Q: What surface of the target does this binder cover?

A: The target is a peptidoglycan hydrolase, and the 68-residue minibinder covers exposed strand edges, a neighboring hydrophobic patch on a helix and part of the N-terminal loop. All structures and outcomes here are computed rather than measured, so experiments could tell a different story.

Q: The target sequence is: MPNRYLTAIYTEGGRALPCIDCWGLTLIARVELFGLPMLSNFGGVTRLTPVSMQRACDTEIQRALEQCEPGPGVIAAAYRGRLLDHVGLLVEVDGRLRVLEINPGSGVSLTPLQKFSDKYSKVVFYRDRNLPIAP

The starting binder is: MSLEEFRRRVIEEAEKMLGRKLSEEELRKIQSEVSPRRVIGFVLKNKKILIAKLNPKGEPIVLITVDQ

Modelled complex:
């Protein structure tokens, strides 16, 4: 089996590995790692301007998710001003939270949460509104 | 699938993906901490991180990516 994440290439508007963007990676990883619902991939629409795509992703977050404390399976939403600039998915690595993300030129990485947060003016965490409660 | 079988399959997939045998230290880490019930990542040698998970069909999913 090929290494799907190690060989991924950042591709604006990409929604499937190996050619995927930050939103696409987050969608796939939510399902594959955490069994969470698939959020909108916007029907594979890649014709939107970068700003319009960022606004569409933020609208989907606001529609489907709620703000929460950081934890595994949570979306880290990074803002520049009022514009959603980047997203990633929190994963626990050696007892500490990291952000699973993809960036142009560097590919997929697991970035320590503090290092990720230092790159942006604001990072907000979001979880699904009706997650099952473990018995 | 038993915890022991899950860990064995994780090791097999990881070695296949990495193209090398895991060290005794890396093996000990997997054999002590990997669980089918939790999504957990581990730092491996050569700036790699392994994440393992059991999918709904009962097959191990093994992801390897770069340590930042």
């Amino acid at each position: 089996m090929p290494n799907r994440y190690l060989t991924a290439i950042y591709t604006e508007g990409g929604r499937a590995l190996p050619c995927i963007d930050c939103w696409g990676l987050t969608l796939i990883a939510r399902v594959e790692l955490f069994g969470l619902p698939m959020l909108s991939n916007f029907g594979g629409v890649t014709r939107l301007t970068p700003v319009s795509m960022q606004r569409a992703c933020d609208t989907e977050i606001q529609r489907a998710l709620e703000q929460c404390e950081p934890g595994p399976g949570v979306i880290a939403a990074a803002y520049r001003g009022r514009l959603l600039d980047h997203v990633g998915l929190l994963v626990e690595v050696d007892g500490r939270l990291r952000v699973l993300e993809i960036n142009p030129g560097s590919g997929v990485s697991l970035t320590p949460l503090q290092k990720f947060s230092d790159k942006y003016s604001k990072v907000v965490f979001y979880r699904d509104r009706n997650l099952p409660i473990a018995p | 699938m038993s915890l022991e079988e899950f860990r064995r399959r994780v090791i097999e997939e990881a070695e296949k993906m990495l193209g090398r045998k895991l060290s005794e230290e890396e093996l000990r880490k997997i054999q002590s901490e990997v669980s089918p019930r939790r999504v957990i990542g581990f730092v491996l040698k050569n700036k790699k991180i392994l994440i393992a998970k059991l999918n709904p069909k009962g097959e191990p999913i093994v992801l390897i990516t770069v340590d930042q």

How does the binder mutant Phe42Ile/Thr65Val compare with that start?

A: It ranks higher and becomes the reference, the best design so far, on which new mutants are built. In the binder's third strand, Val65 gives up threonine's hydrogen bond to the target's Val108 backbone but nestles against Leu100, Val108, Ser109 and Leu110. Position 42 stays peripheral. Nonpolar packing plausibly helps, though neither replacement is tested alone.

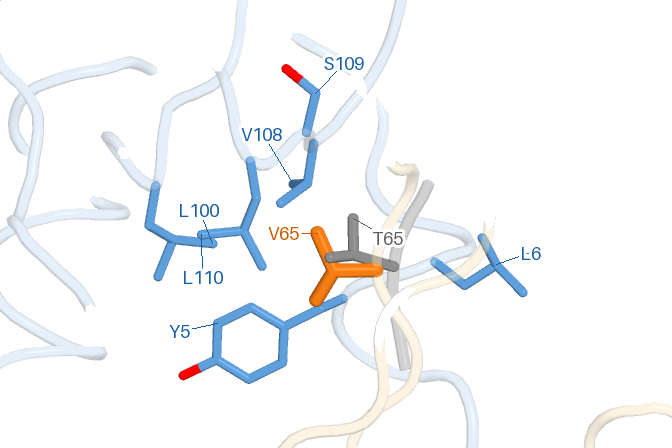
Thr65Val is shown with the old side chain gray, the new one orange, and target residues including Leu100, Val108 and Leu110 blue. Each close-up shows one of several predicted models, with close polar atoms joined by dashes; the text follows the consensus of the predictions, so the two can differ.

Q: What about Asp67Gln/Gln68Ser, at the binder's C-terminus?

A: Predicted affinity is about the same, so the reference stays. Gln67 touches the target's Arg98 without the former salt bridge, and Ser68 loses backbone hydrogen bonds to the target's Leu110 and Lys115. These contacts seem to matter little.

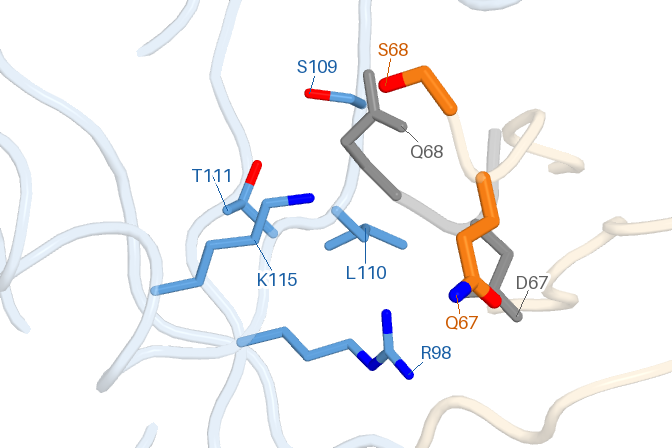
Asp67Gln and Gln68Ser appear with target Arg98, Ser109, Leu110, Thr111 and Lys115.

Q: How does Val43Asp, in the first strand, fare?

A: It is computed to be unfavorable and is dropped. Valine rests against the target's Asp94, whereas aspartate brings a second negative charge close to it, probably causing repulsion.

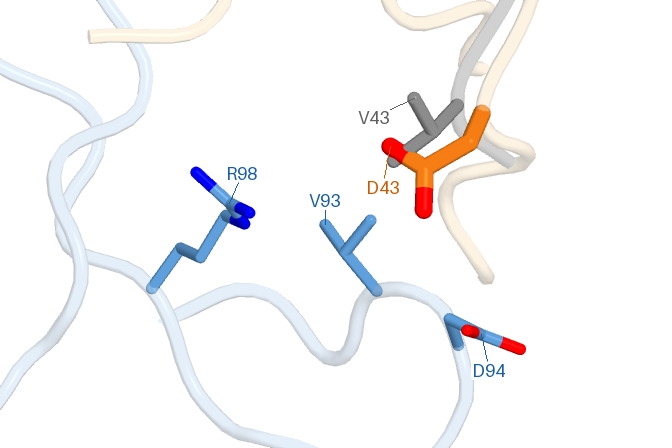
Val43Asp is shown beside target Val93, Asp94 and Arg98.

Q: And Val43Ser?

A: This mutant is a better predicted binder and becomes the reference. Ser43 hydrogen-bonds to the target's Asp94 through both backbone and side chain. A small hydroxyl group appears to suit that carboxylate better than valine's methyl groups do.

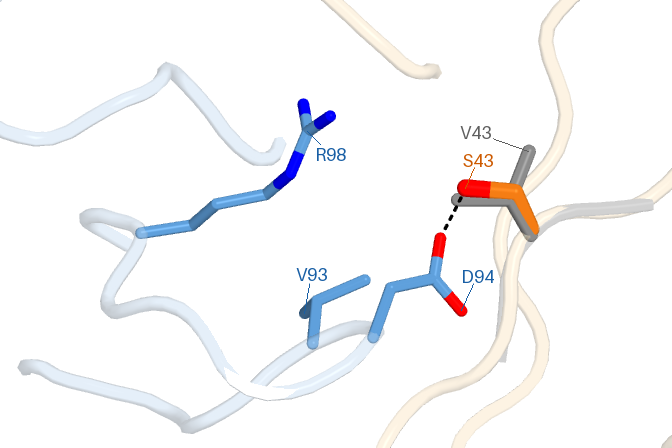
Val43Ser is shown beside target Val93, Asp94 and Arg98.

Q: What does Ile51Ala do in the second strand?

A: It is predicted to impair binding, so Ile51 stays. Isoleucine reaches the target's Leu110, while alanine makes no lasting contact, and packing elsewhere on the target's Leu6, Leu100 and Ser109 is lost. Alanine is probably too short for this hydrophobic site.

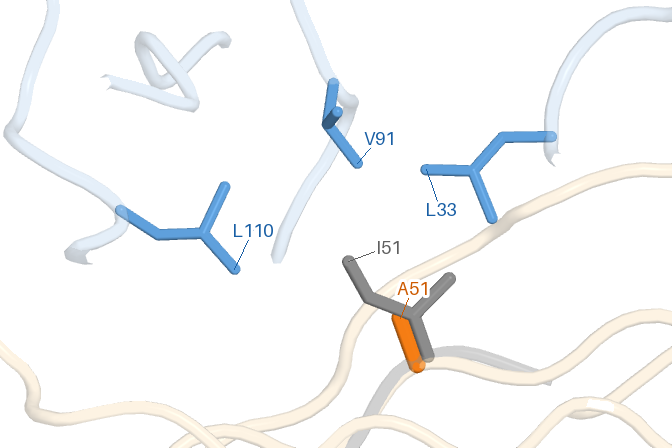
Ile51Ala appears with target Leu33, Val91 and Leu110.

Q: What about Ile49Leu, on the same strand?

A: Predicted affinity is lower, and Ile49 is retained. Leucine still meets the target's Arg98 and Leu110 but no longer Val93, and the binder's Lys53 loses its hydrogen bond to the target's Leu33 backbone. The two side chains are equal in size, so branching likely matters.

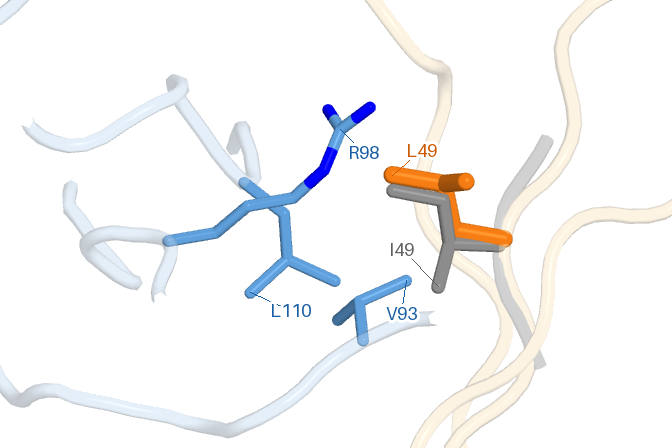
Ile49Leu is drawn with target Val93, Arg98 and Leu110.

Q: How does Val39Phe/Asp67Glu rank?

A: Far lower, so neither is kept. In a binder loop, Phe39 retains valine's contacts with the target's Leu33 and Phe34 and adds Val91, while Glu67 preserves the salt bridge to Arg98. These contacts do not explain so large a drop. The ring may be too bulky, but its effect is not isolated.

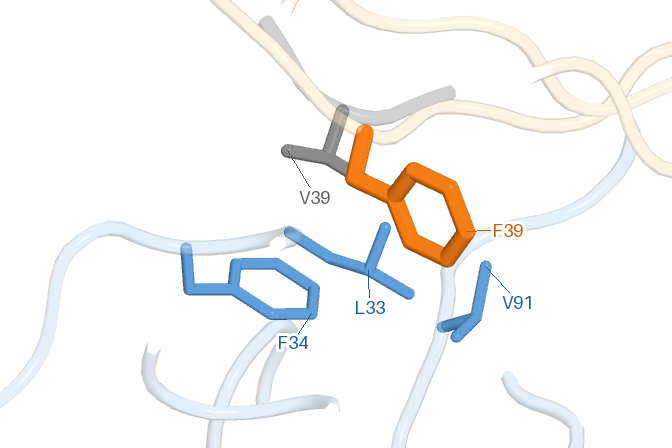
Val39Phe is shown with target Leu33, Phe34 and Val91.

Q: And Met17Leu/Glu33Lys, in the binder's helices?

A: The pair is computed to be roughly neutral and is not carried forward. Leu17 touches the target's Asn3 as methionine does. Lys33 removes a negative charge near the target's Asp94 but finds no stable partner.

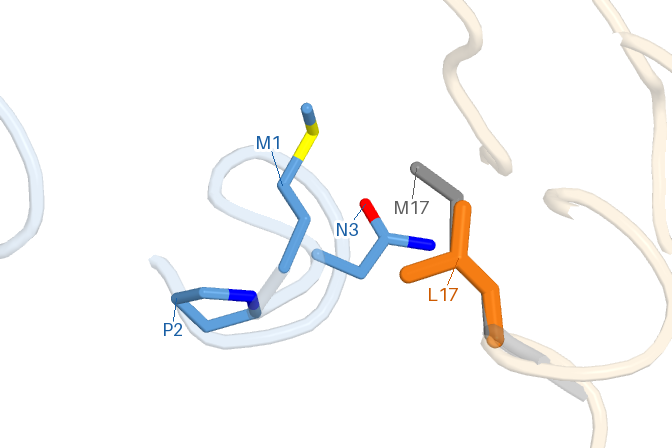
Met17Leu appears beside target Met1, Pro2 and Asn3.

Q: What happens with Val39Leu/Leu63Val?

A: It ranks about level with the reference, which stands. Leu39 covers the target's Leu33 and Phe34 as valine does. In the third strand, Val63 keeps contact with the target's Tyr5 but falls short of Leu33, apparently at little net cost.

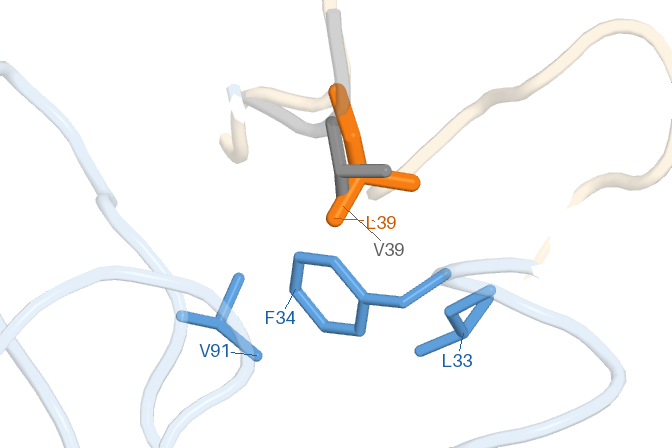
Val39Leu is shown with target Leu33, Phe34 and Val91.

Q: What about Ile51Val/Asp67Asn?

A: Predicted binding hardly changes, and neither is adopted. Val51 leans on the target's Val91 instead of Leu110, and Asn67 trades the salt bridge with the target's Arg98 for a hydrogen bond. Unlike alanine, valine still reaches the hydrophobic surface, which may explain the tolerance.

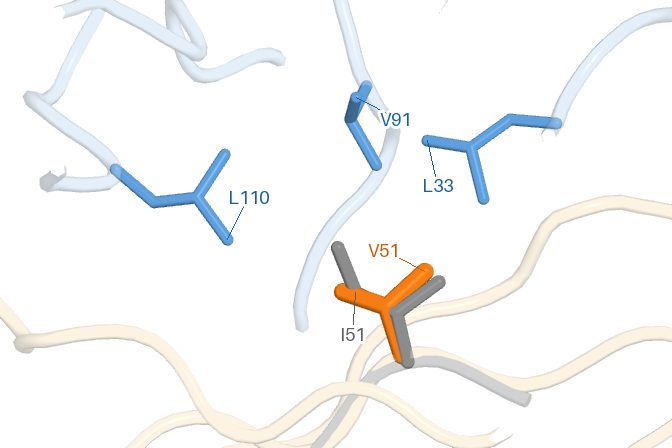
Ile51Val appears with target Leu33, Val91 and Leu110.

Q: How does Ser43Pro/Val66Glu do?

A: It is a comparable predicted binder, so the reference holds. Pro43 lies against the target's Val93 and Asp94, but the hydrogen bonds from binder positions 41 and 43 to Asp94 disappear. In the third strand, Glu66 adds a backbone hydrogen bond with the target's Val108. Losses and gains may cancel.

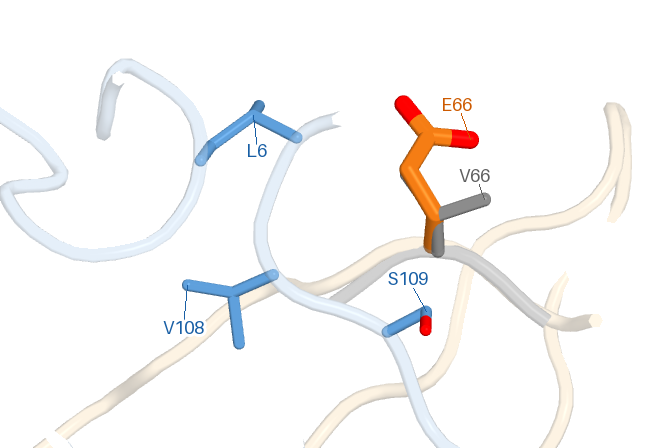
Val66Glu is drawn with target Leu6, Val108 and Ser109.

Q: And Glu33Arg/Val66Lys?

A: This pair is predicted to improve binding and becomes the reference. Arg33 turns a like-charge approach to the target's Asp94 into a salt bridge. Lys66 keeps valine's contacts with the target's Ser109 and Leu110 and adds a hydrogen bond to the Ser106 backbone. Either or both could be responsible.

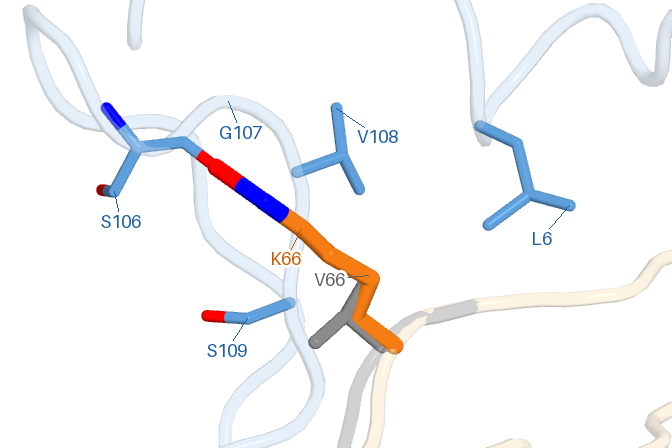
Val66Lys appears with target Leu6 and Ser106 through Ser109.

Q: What does Leu63Val/Lys66His do?

A: Predicted affinity is higher, and both enter the reference. His66 gives up the bond to the target's Ser106 but lies along Leu6, Gly107, Val108 and Ser109, pairing its backbone with Val108 as well as Leu110. The binder's Ile64 also gains backbone pairing with the target's Leu6. Val63 again keeps only the target's Tyr5. Its earlier appearance in a neutral pair points toward histidine as the cause, without proving it.

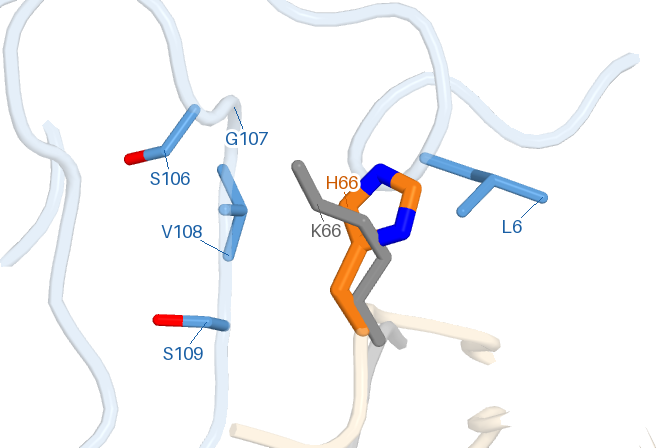
Lys66His appears with target Leu6 and Ser106 through Ser109.

Q: What about Ser43Thr/Ile64Glu?

A: It is a far poorer predicted binder and is discarded. Thr43 preserves serine's hydrogen bonds to the target's Asp94. Glu64 gains contacts with the target's Asn3 but loses backbone pairing with Leu6, and the binder's Lys48, Lys53 and His66 also lose contacts. A charge beside that leucine may be costly, although threonine could share the blame.

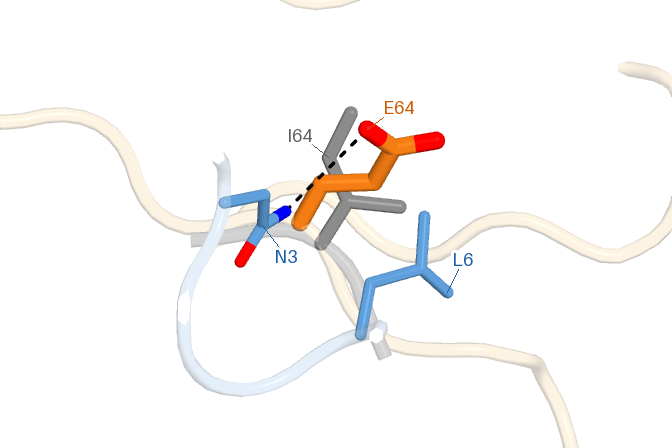
Ile64Glu is shown beside target Asn3 and Leu6.

Q: How does Arg33Ala/His66Ile compare?

A: It ranks lower, leaving the reference in place. Ala33 cannot form the salt bridge to the target's Asp94, and Ile66 loses histidine's contacts with the target's Gly107 and Val108. Backbone pairing between binder Ile64 and target Leu6 also goes. Any of these losses might contribute.

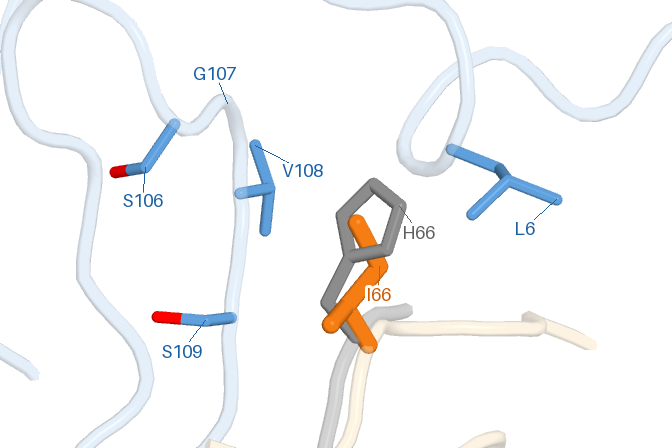
His66Ile is drawn with target Leu6 and Ser106 through Ser109.

Q: And Ile40Arg/Ile64Leu?

A: Predicted affinity is essentially unchanged, so neither is kept. Either side chain at loop position 40 only grazes the target's Glu92. Leu64 rests on the target's Asn3 and Leu6 and, unlike glutamate, preserves backbone pairing with Leu6, which may be why it is tolerated.

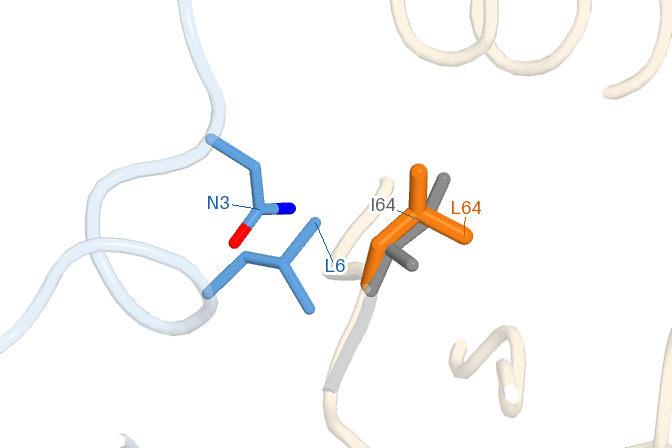
Ile64Leu is shown beside target Asn3 and Leu6.

Q: Which design ranks highest overall?

A: The one carrying Glu33Arg/Phe42Ile/Val43Ser/Leu63Val/Thr65Val/Val66His relative to the start. It is a far better predicted binder, and its interface is modelled with confidence.

Its sequence is: MSLEEFRRRVIEEAEKMLGRKLSEEELRKIQSRVSPRRVIGISLKNKKILIAKLNPKGEPIVVIVHDQ

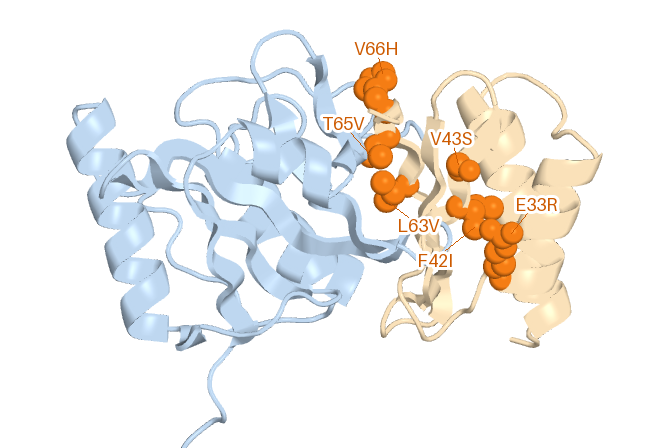
The whole complex shows the target in pale blue and the binder in pale orange, with side chains that differ from the start as orange spheres.

Q: What does this target want from a binder?

A: The predictions favor backbone pairing supported by well-fitted nonpolar side chains. Binder Gly41 pairs with target Glu92 and Asp94, binder Ile64 with target Leu6, and binder His66 with target Val108 and Leu110. For packing, they favor valine at binder position 65, isoleucine at 49, isoleucine or valine at 51, and valine or leucine at 39.

Around the target's Asp94, they favor hydrogen-bond donors and a positive charge that reaches it: serine at binder position 43 and, on paired evidence only, arginine at 33. The binder's last two positions appear to tolerate neutral polar replacements.

The predictions argue against aspartate at 43, alanine at 51 and leucine at 49. Phenylalanine at 39 and glutamate at 64 also warrant caution, though each appears only alongside another replacement.